Student: The target is a DUF2267 domain-containing protein from Nostocales, or possibly one domain of it: MEYEQFLDAASQLPFIPDRETADAAVKAVLGILASKLDEEQAHQLTDNLPEPLNYQRLHSHQARKLPISADEYIAVICEQFKLDDIQASELIQETLRVTKEAVKDKIQELTSRLPADWSALIEAA
The starting nanobody is: QVQLVESGGGSVQAGGSLRLSCAASGSRLRRYIFGWFRQAPGKEREGVAALIAVTGETYYADSVKGRFTVSLDNAKNTVYLQMNSLKPEDTALYYCAARYPFFSGPLDSEKYHYWGQGTQVTVSA

Folding the sequences together gives this model.
């Protein structure tokens, strides 16, 4: 799994204007997910992702879990990228789809310890 | 992209039953929330029922709880609305709709962006 596949998925969305924005969006989506996870789970996620999607880049901002709901996750992406909730949902879904391809069966282990709203969001991707 | 085609509408006496069908087509249909909405002449469209495809979780408007049941047949990619104990007040054009997972407001029509053409239900006193 190459990082270019993450960028390609994001860049296919008509509201993502360029590759620089796709790069920022992928990192934001996965950074929030990694920060929702505890330290052990964040390593499980990032150890299966291509560079530059490593633990230090995605989880380096905080050592503690981010206490947000799946709806708040969407809202943060809306605000950060000036998207409506449909657009933000599409961006999250496409990024998580490629993430699931990268981590394969390990995604089940990661989602088993998440709240039901997060698990459903990831399973739907 | 998802495409939605409703069927099963018709006329029935009060106290009767009808089952609406919504044939869904497209890729990765389990990523969606499916909703049933209705609009009576001169009234605003209102949410009736919704189902999260990936989890099977359902939501109902208070006015239909205990009388209506939403379900999904994954093999046929068809969402059903079983309507029992029908009342004249249930007379409306019924729409099937789909959205990305966004767990607040499952009956909020403004959150849905894929819509069927509607099927008429008429309940005689």
């Amino acid at each position: 799994m190459e990082y270019e596949q993450f960028l390609d998925a994001a860049s296919q969305l008509p509201f993502i204007p360029d590759r620089e924005t796709a790069d920022a969006a992928v990192k934001a989506v996965l950074g929030i997910l990694a920060s929702k996870l505890d330290e052990e789970q964040a390593h499980q996620l990032t150890d299966n992702l291509p560079e530059p999607l490593n633990y230090q880049r995605l989880h380096s901002h905080q050592a503690r879990k981010l206490p947000i709901s799946a709806d708040e996750y969407i809202a943060v992406i809306c605000e950060q990228f000036k998207l409506d909730d449909i657009q933000a949902s599409e961006l999250i879904q496409e990024t998580l789809r490629v993430t699931k391809e990268a981590v394969k069966d390990k995604i089940q282990e990661l989602t088993s310890r998440l709240p039901a709203d997060w698990s459903a969001l990831i399973e739907a991707a | 992209q998802v495409q939605l085609v409703e069927s099963g509408g018709g006329s029935v006496q009060a106290g009767g039953s009808l089952r609406l069908s919504c044939a869904a087509s497209g890729s990765r249909l389990r990523r969606y929330i499916f909703g049933w909405f209705r609009q009576a002449p001169g009234k605003e469209r209102e949410g009736v029922a919704a189902l999260i495809a990936v989890t099977g979780e359902t939501y109902y408007a208070d006015s239909v709880k205990g009388r209506f049941t939403v379900s999904l047949d994954n093999a046929k990619n068809t969402v059903y609305l079983q309507m029992n104990s029908l009342k004249p007040e249930d007379t409306a054009l019924y729409y099937c709709a789909a959205r990305y997972p966004f767990f607040s407001g499952p009956l909020d029509s403004e959150k849905y962006h894929y819509w069927g053409q509607g099927t008429q239900v008429t309940v005689s006193a």
How does it sit?

Tutor: Mostly against helices. Structures and binding changes here all come from computation, not experiment, and numbering runs sequentially along each chain. In the binder's CDR3, F102, F103 and S104 gather around target D71, while Y100 lies on target S89 and E90. CDR2 rests on target A120, E123 and A124, and R31 in CDR1 forms a salt bridge with target E94.

Student: What does the mutation F102I do?

Tutor: Computed binding goes up, so this variant becomes the parent. The phenylalanine lies against target D71 and I74, whereas isoleucine touches D85. That shift alone doesn't explain the gain.

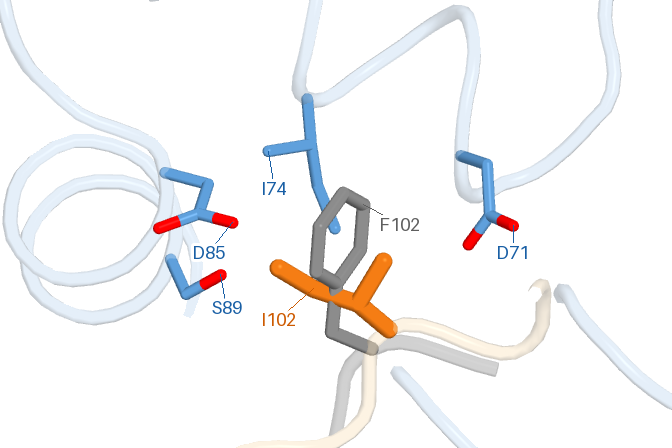
F102I near target D71, I74 and D85, with the old side chain gray, the new one orange and target residues blue. Here and below, any dashes link polar atoms that lie close in one sampled model; the discussion ignores those that don't recur across predictions.

Student: And P101L, next door?

Tutor: Computed binding rises sharply, and the mutation is kept. Proline only grazes target I74, Q93 and L121, while leucine settles against A120. It probably reaches this nonpolar surface better, and removing proline may also free the loop's backbone.

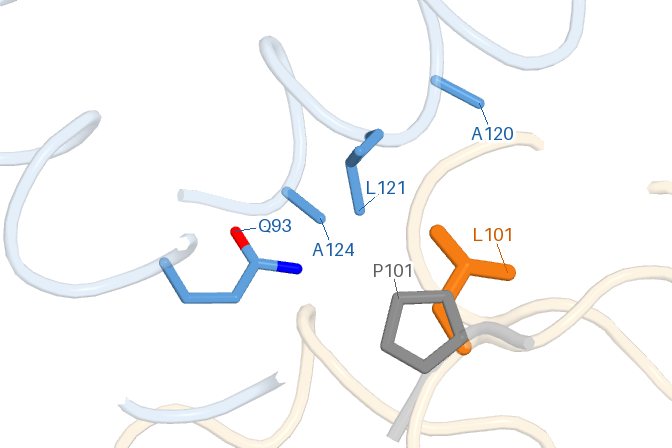
P101L with target Q93, A120, L121 and A124.

Student: What about R31I, T55V and L101V together?

Tutor: They are computed to be strongly unfavorable. In the parent, R31 pairs with target E94, and T55 and L101 touch A120. The variant has no reliable placement, so its contacts are unknown. Losing the charge or shortening the leucine could matter, but the effects can't be separated.

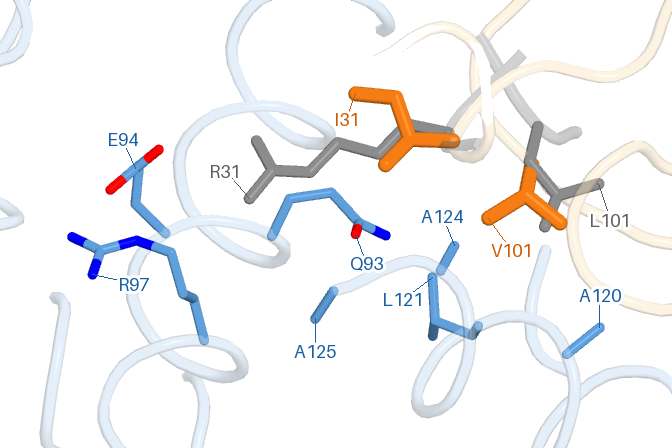
R31I and L101V with target E94, R97, A120 and L121.

Student: How does H113N fare?

Tutor: Computed binding barely moves, and the parent stays. Asparagine rests on target I86 just as histidine does, suggesting that this CDR3 contact doesn't require a ring.

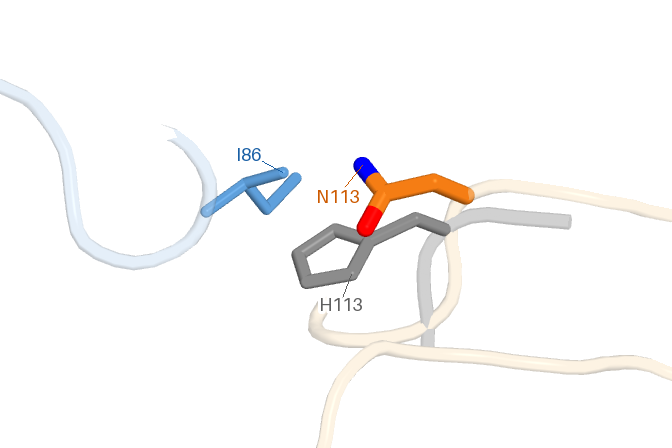
H113N beside target I86.

Student: Suppose we combine V54I, L101E and S104Y.

Tutor: Computed binding falls steeply, and the docking becomes uncertain. The parent's V54 touches target A120, E123 and A124, L101 touches A120, and S104 hydrogen-bonds to D71. A charge on nonpolar surface or a bulky ring at D71 could each be costly, though neither is isolated here.

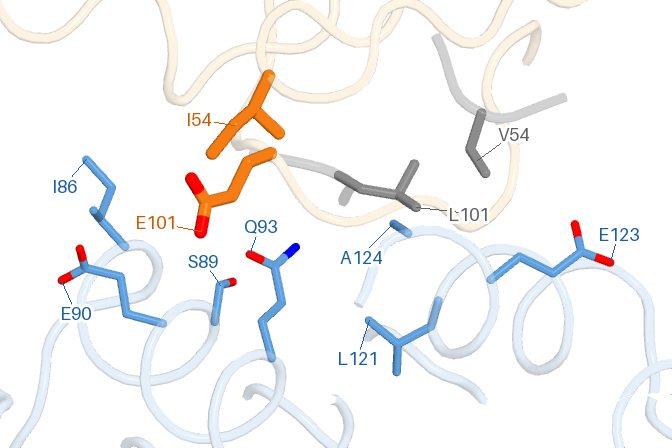
L101E and V54I with target Q93, L121, E123 and A124.

Student: And L101M, F103R and H113F?

Tutor: That set is predicted to destabilize the complex greatly, leaving no trustworthy pose. The parent's F103 covers target A70, D71, D117 and A120. Arginine might suit the acids but replace the ring's packing poorly. The mutations at binder 101 and 113, which face target A120 and I86, may also contribute.

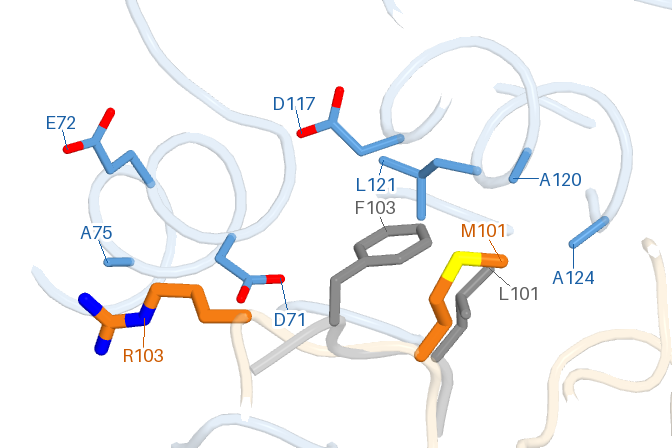
F103R and L101M near target D71, D117 and A120, with the variant laid onto the parent's pose.

Student: What happens with S104W alone?

Tutor: Computed binding drops a long way. Serine hydrogen-bonds to target D71 through both backbone and side chain. Tryptophan keeps the backbone bond, but its ring only presses against the aspartate. The small hydroxyl seems a much better partner for that carboxylate.

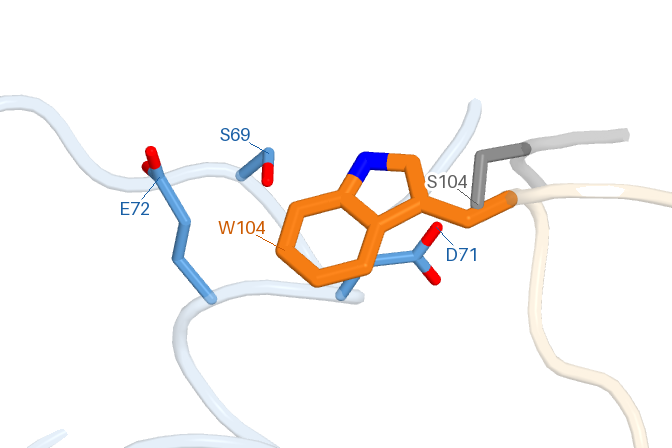
S104W with target S69, D71 and E72.

Student: What of R30E, L101N and I102L?

Tutor: Together they are computed to be highly unfavorable. The parent's R30 forms a salt bridge with target E123 and bonds to its backbone, while L101 and I102 touch A120 and D85. No dependable pose emerges for the variant. Charge reversal and a polar residue at 101 are plausible causes, but unproven.

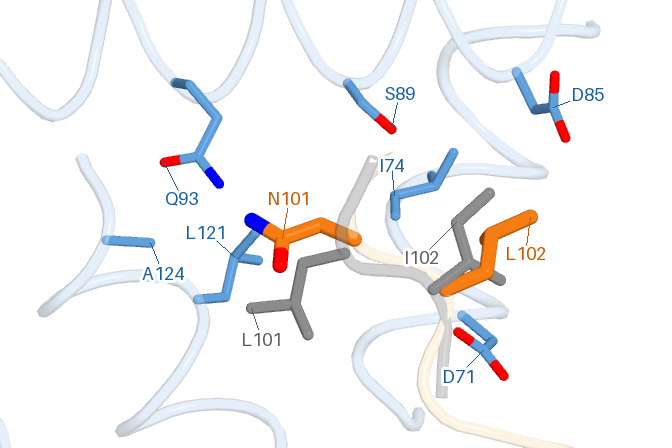
I102L and L101N with target D71, D85, Q93 and L121.

Student: How about Y100W?

Tutor: Computed binding goes down. Tyrosine lies on target S89 and E90, and tryptophan extends this to I86 and Q93. Broader contact doesn't help, perhaps because a large ring suits this mostly polar patch poorly.

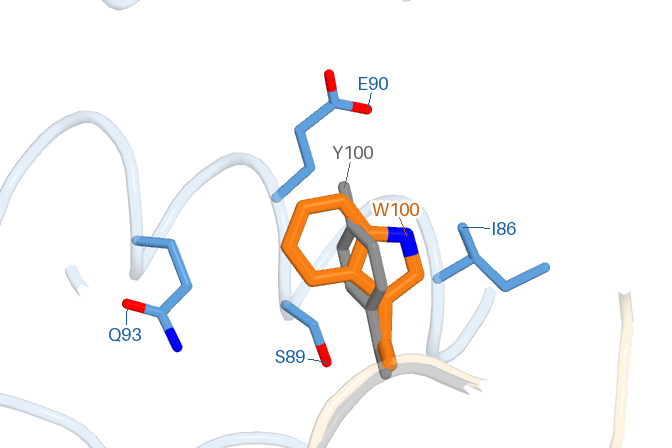
Y100W with target I86, S89, E90 and Q93.

Student: And V54S, in CDR2?

Tutor: It is predicted to destabilize the complex. Serine still touches target E123 and A124 but loses A120, and binder R31 and L101 shift their contacts too. Valine's methyl groups probably cover the target's alanines better.

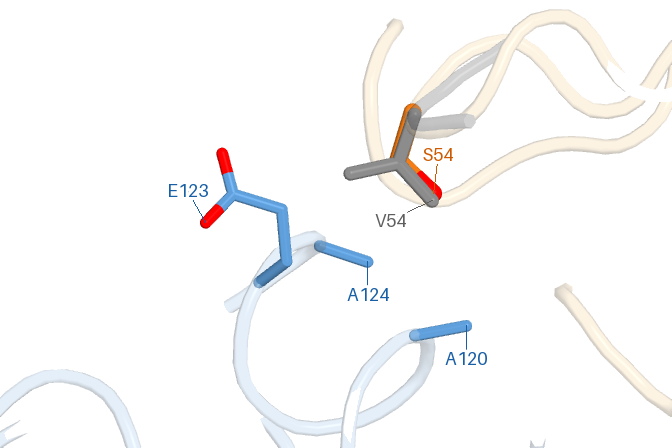
V54S with target A120, E123 and A124.

Student: What does reversing a charge with R31E do?

Tutor: It is computed to be unfavorable. Arginine bridges to target E94 and lies against Q93 and A124, whereas glutamate loses the bridge and scarcely reaches the other two. Those contacts apparently outweigh any repulsion between the arginine and target R97.

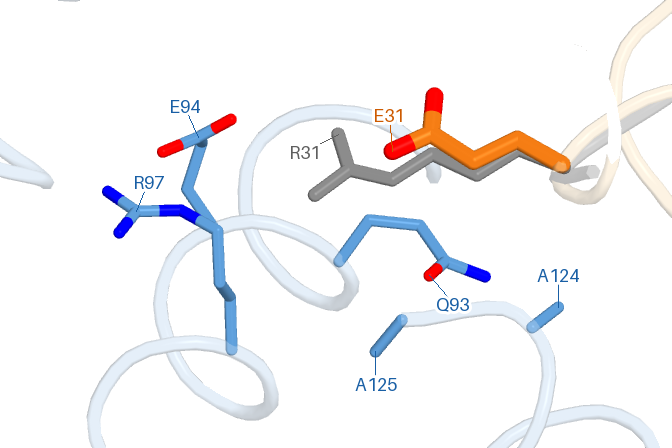
R31E with target Q93, E94, R97 and A124.

Student: And the same swap nearby, R28E?

Tutor: Computed binding is essentially unchanged, so the parent stands. R28 also pairs with target E94 near R97, while glutamate makes no lasting contact, and binder R30 loses its bridge to E123. Attraction and repulsion at position 28 may roughly cancel.

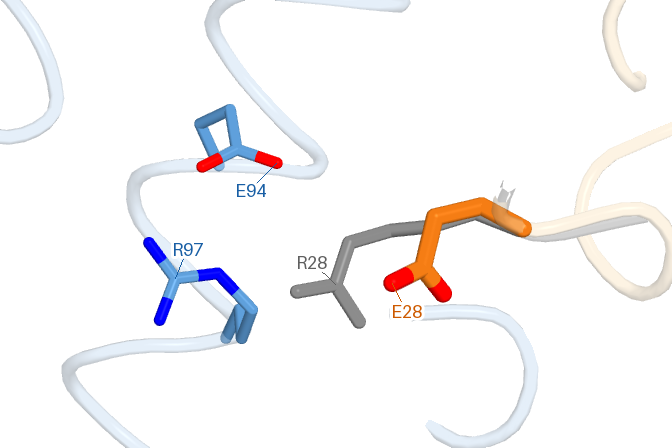
R28E with target E94 and R97.

Student: What comes of F103Y?

Tutor: Computed binding holds about level, and phenylalanine stays. Tyrosine keeps the backbone bond to target D71 and the packing on D117 and A120, though not on A70 and D71. Either ring appears to serve.

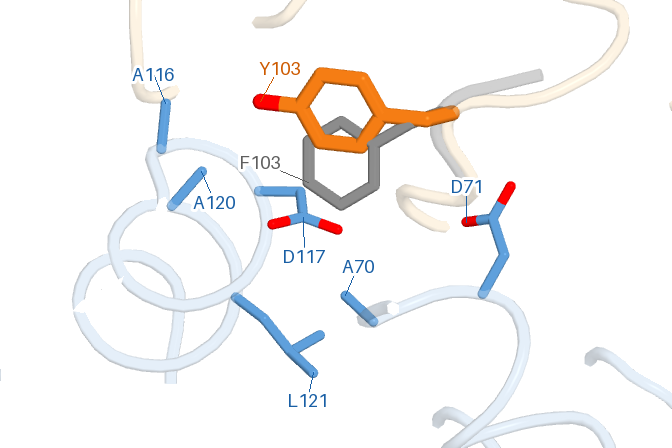
F103Y with target A70, D71, D117 and A120.

Student: What about R31N, L101P and I102R?

Tutor: Computed binding goes far down, with no credible pose. The variant removes the arginine that pairs with target E94, restores proline where leucine meets A120, and adds a charge where isoleucine meets D85. The first two fit the earlier single mutations at 31 and 101, but their shares are unknown.

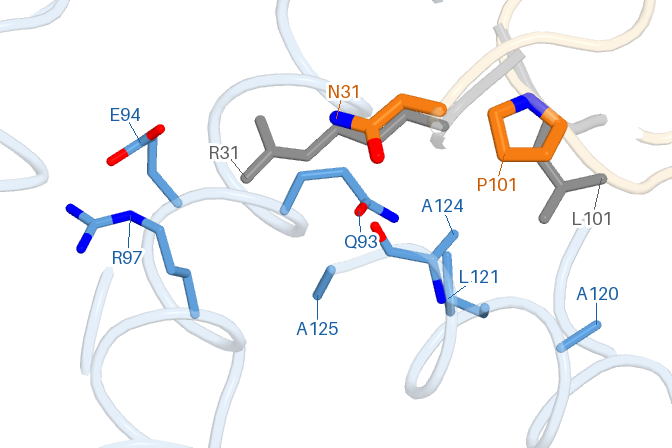
R31N and L101P with target Q93, E94, A120 and L121.

Student: And R30K, Y100R and I102W?

Tutor: These are predicted to stabilize the complex, giving a new parent. R100 keeps tyrosine's contacts with target S89 and E90 and adds a salt bridge to E90. W102 leaves target D85 to lie on D71 and I74, hydrogen-bonding to D71. K30 gives up arginine's bonds to target E123 and sits near the like-charged K100. The new bonds plausibly outweigh that loss, but no single mutation can be credited.

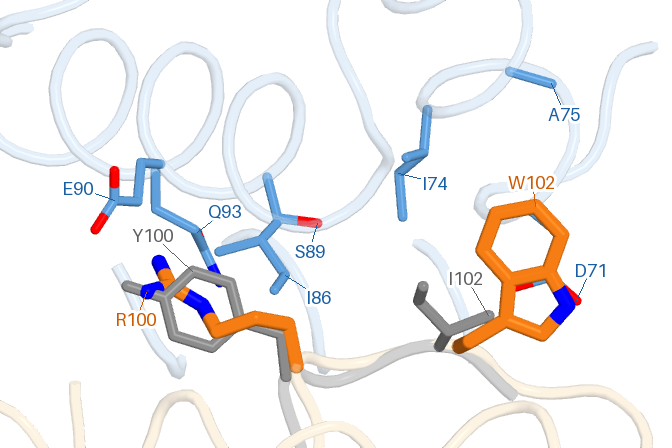
Y100R and I102W with target D71, I74, S89 and E90.

Student: What does Y32F do?

Tutor: It leaves computed binding much the same and isn't kept. Neither ring at this CDR1 position makes steady contact with the target, which probably explains why the hydroxyl matters little.

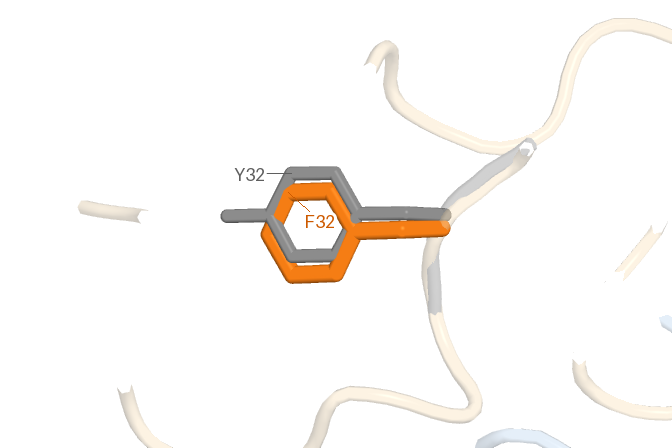
Y32F, with no target residue close enough to be drawn.

Student: Which design comes out best overall?

Tutor: The one carrying R30K, Y100R, P101L and F102W relative to the start. Its computed binding is far higher, and its modelled interface is confident. Its sequence is: QVQLVESGGGSVQAGGSLRLSCAASGSRLKRYIFGWFRQAPGKEREGVAALIAVTGETYYADSVKGRFTVSLDNAKNTVYLQMNSLKPEDTALYYCAARRLWFSGPLDSEKYHYWGQGTQVTVSA

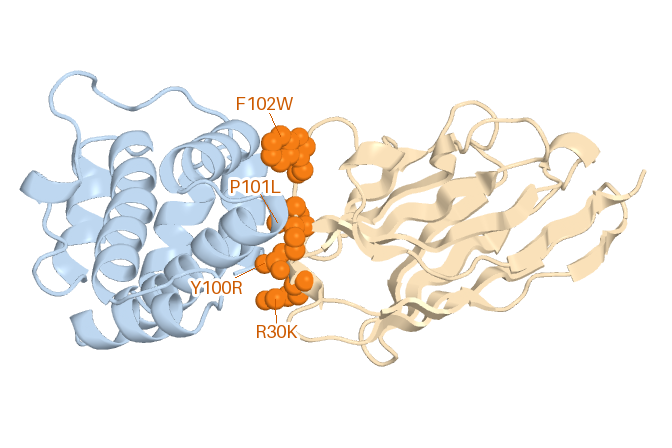
The final complex, with the target pale blue, the binder pale orange and side chains that differ from the start as orange spheres.

Student: So what does this target want from a binder?

Tutor: The predictions favor a CDR3 that combines nonpolar packing with bonds to the target's acids. That means leucine at binder 101 near target A120 and L121, an aromatic ring at 103, and serine at 104 bonding to D71. Arginine at 100 facing target E90 and tryptophan at 102 beside D71 and I74 are supported only as a group with K30. Outside CDR3, they favor arginine at 31 for target E94 and valine at 54 against the alanines. Binder positions 28, 32 and 113 tolerate the single mutations tried.

They disfavor proline at 101, tryptophan at 100 or 104, serine at 54 and glutamate at 31. Every combination that replaces L101 also sharply lowers computed binding, though other mutations always come with it.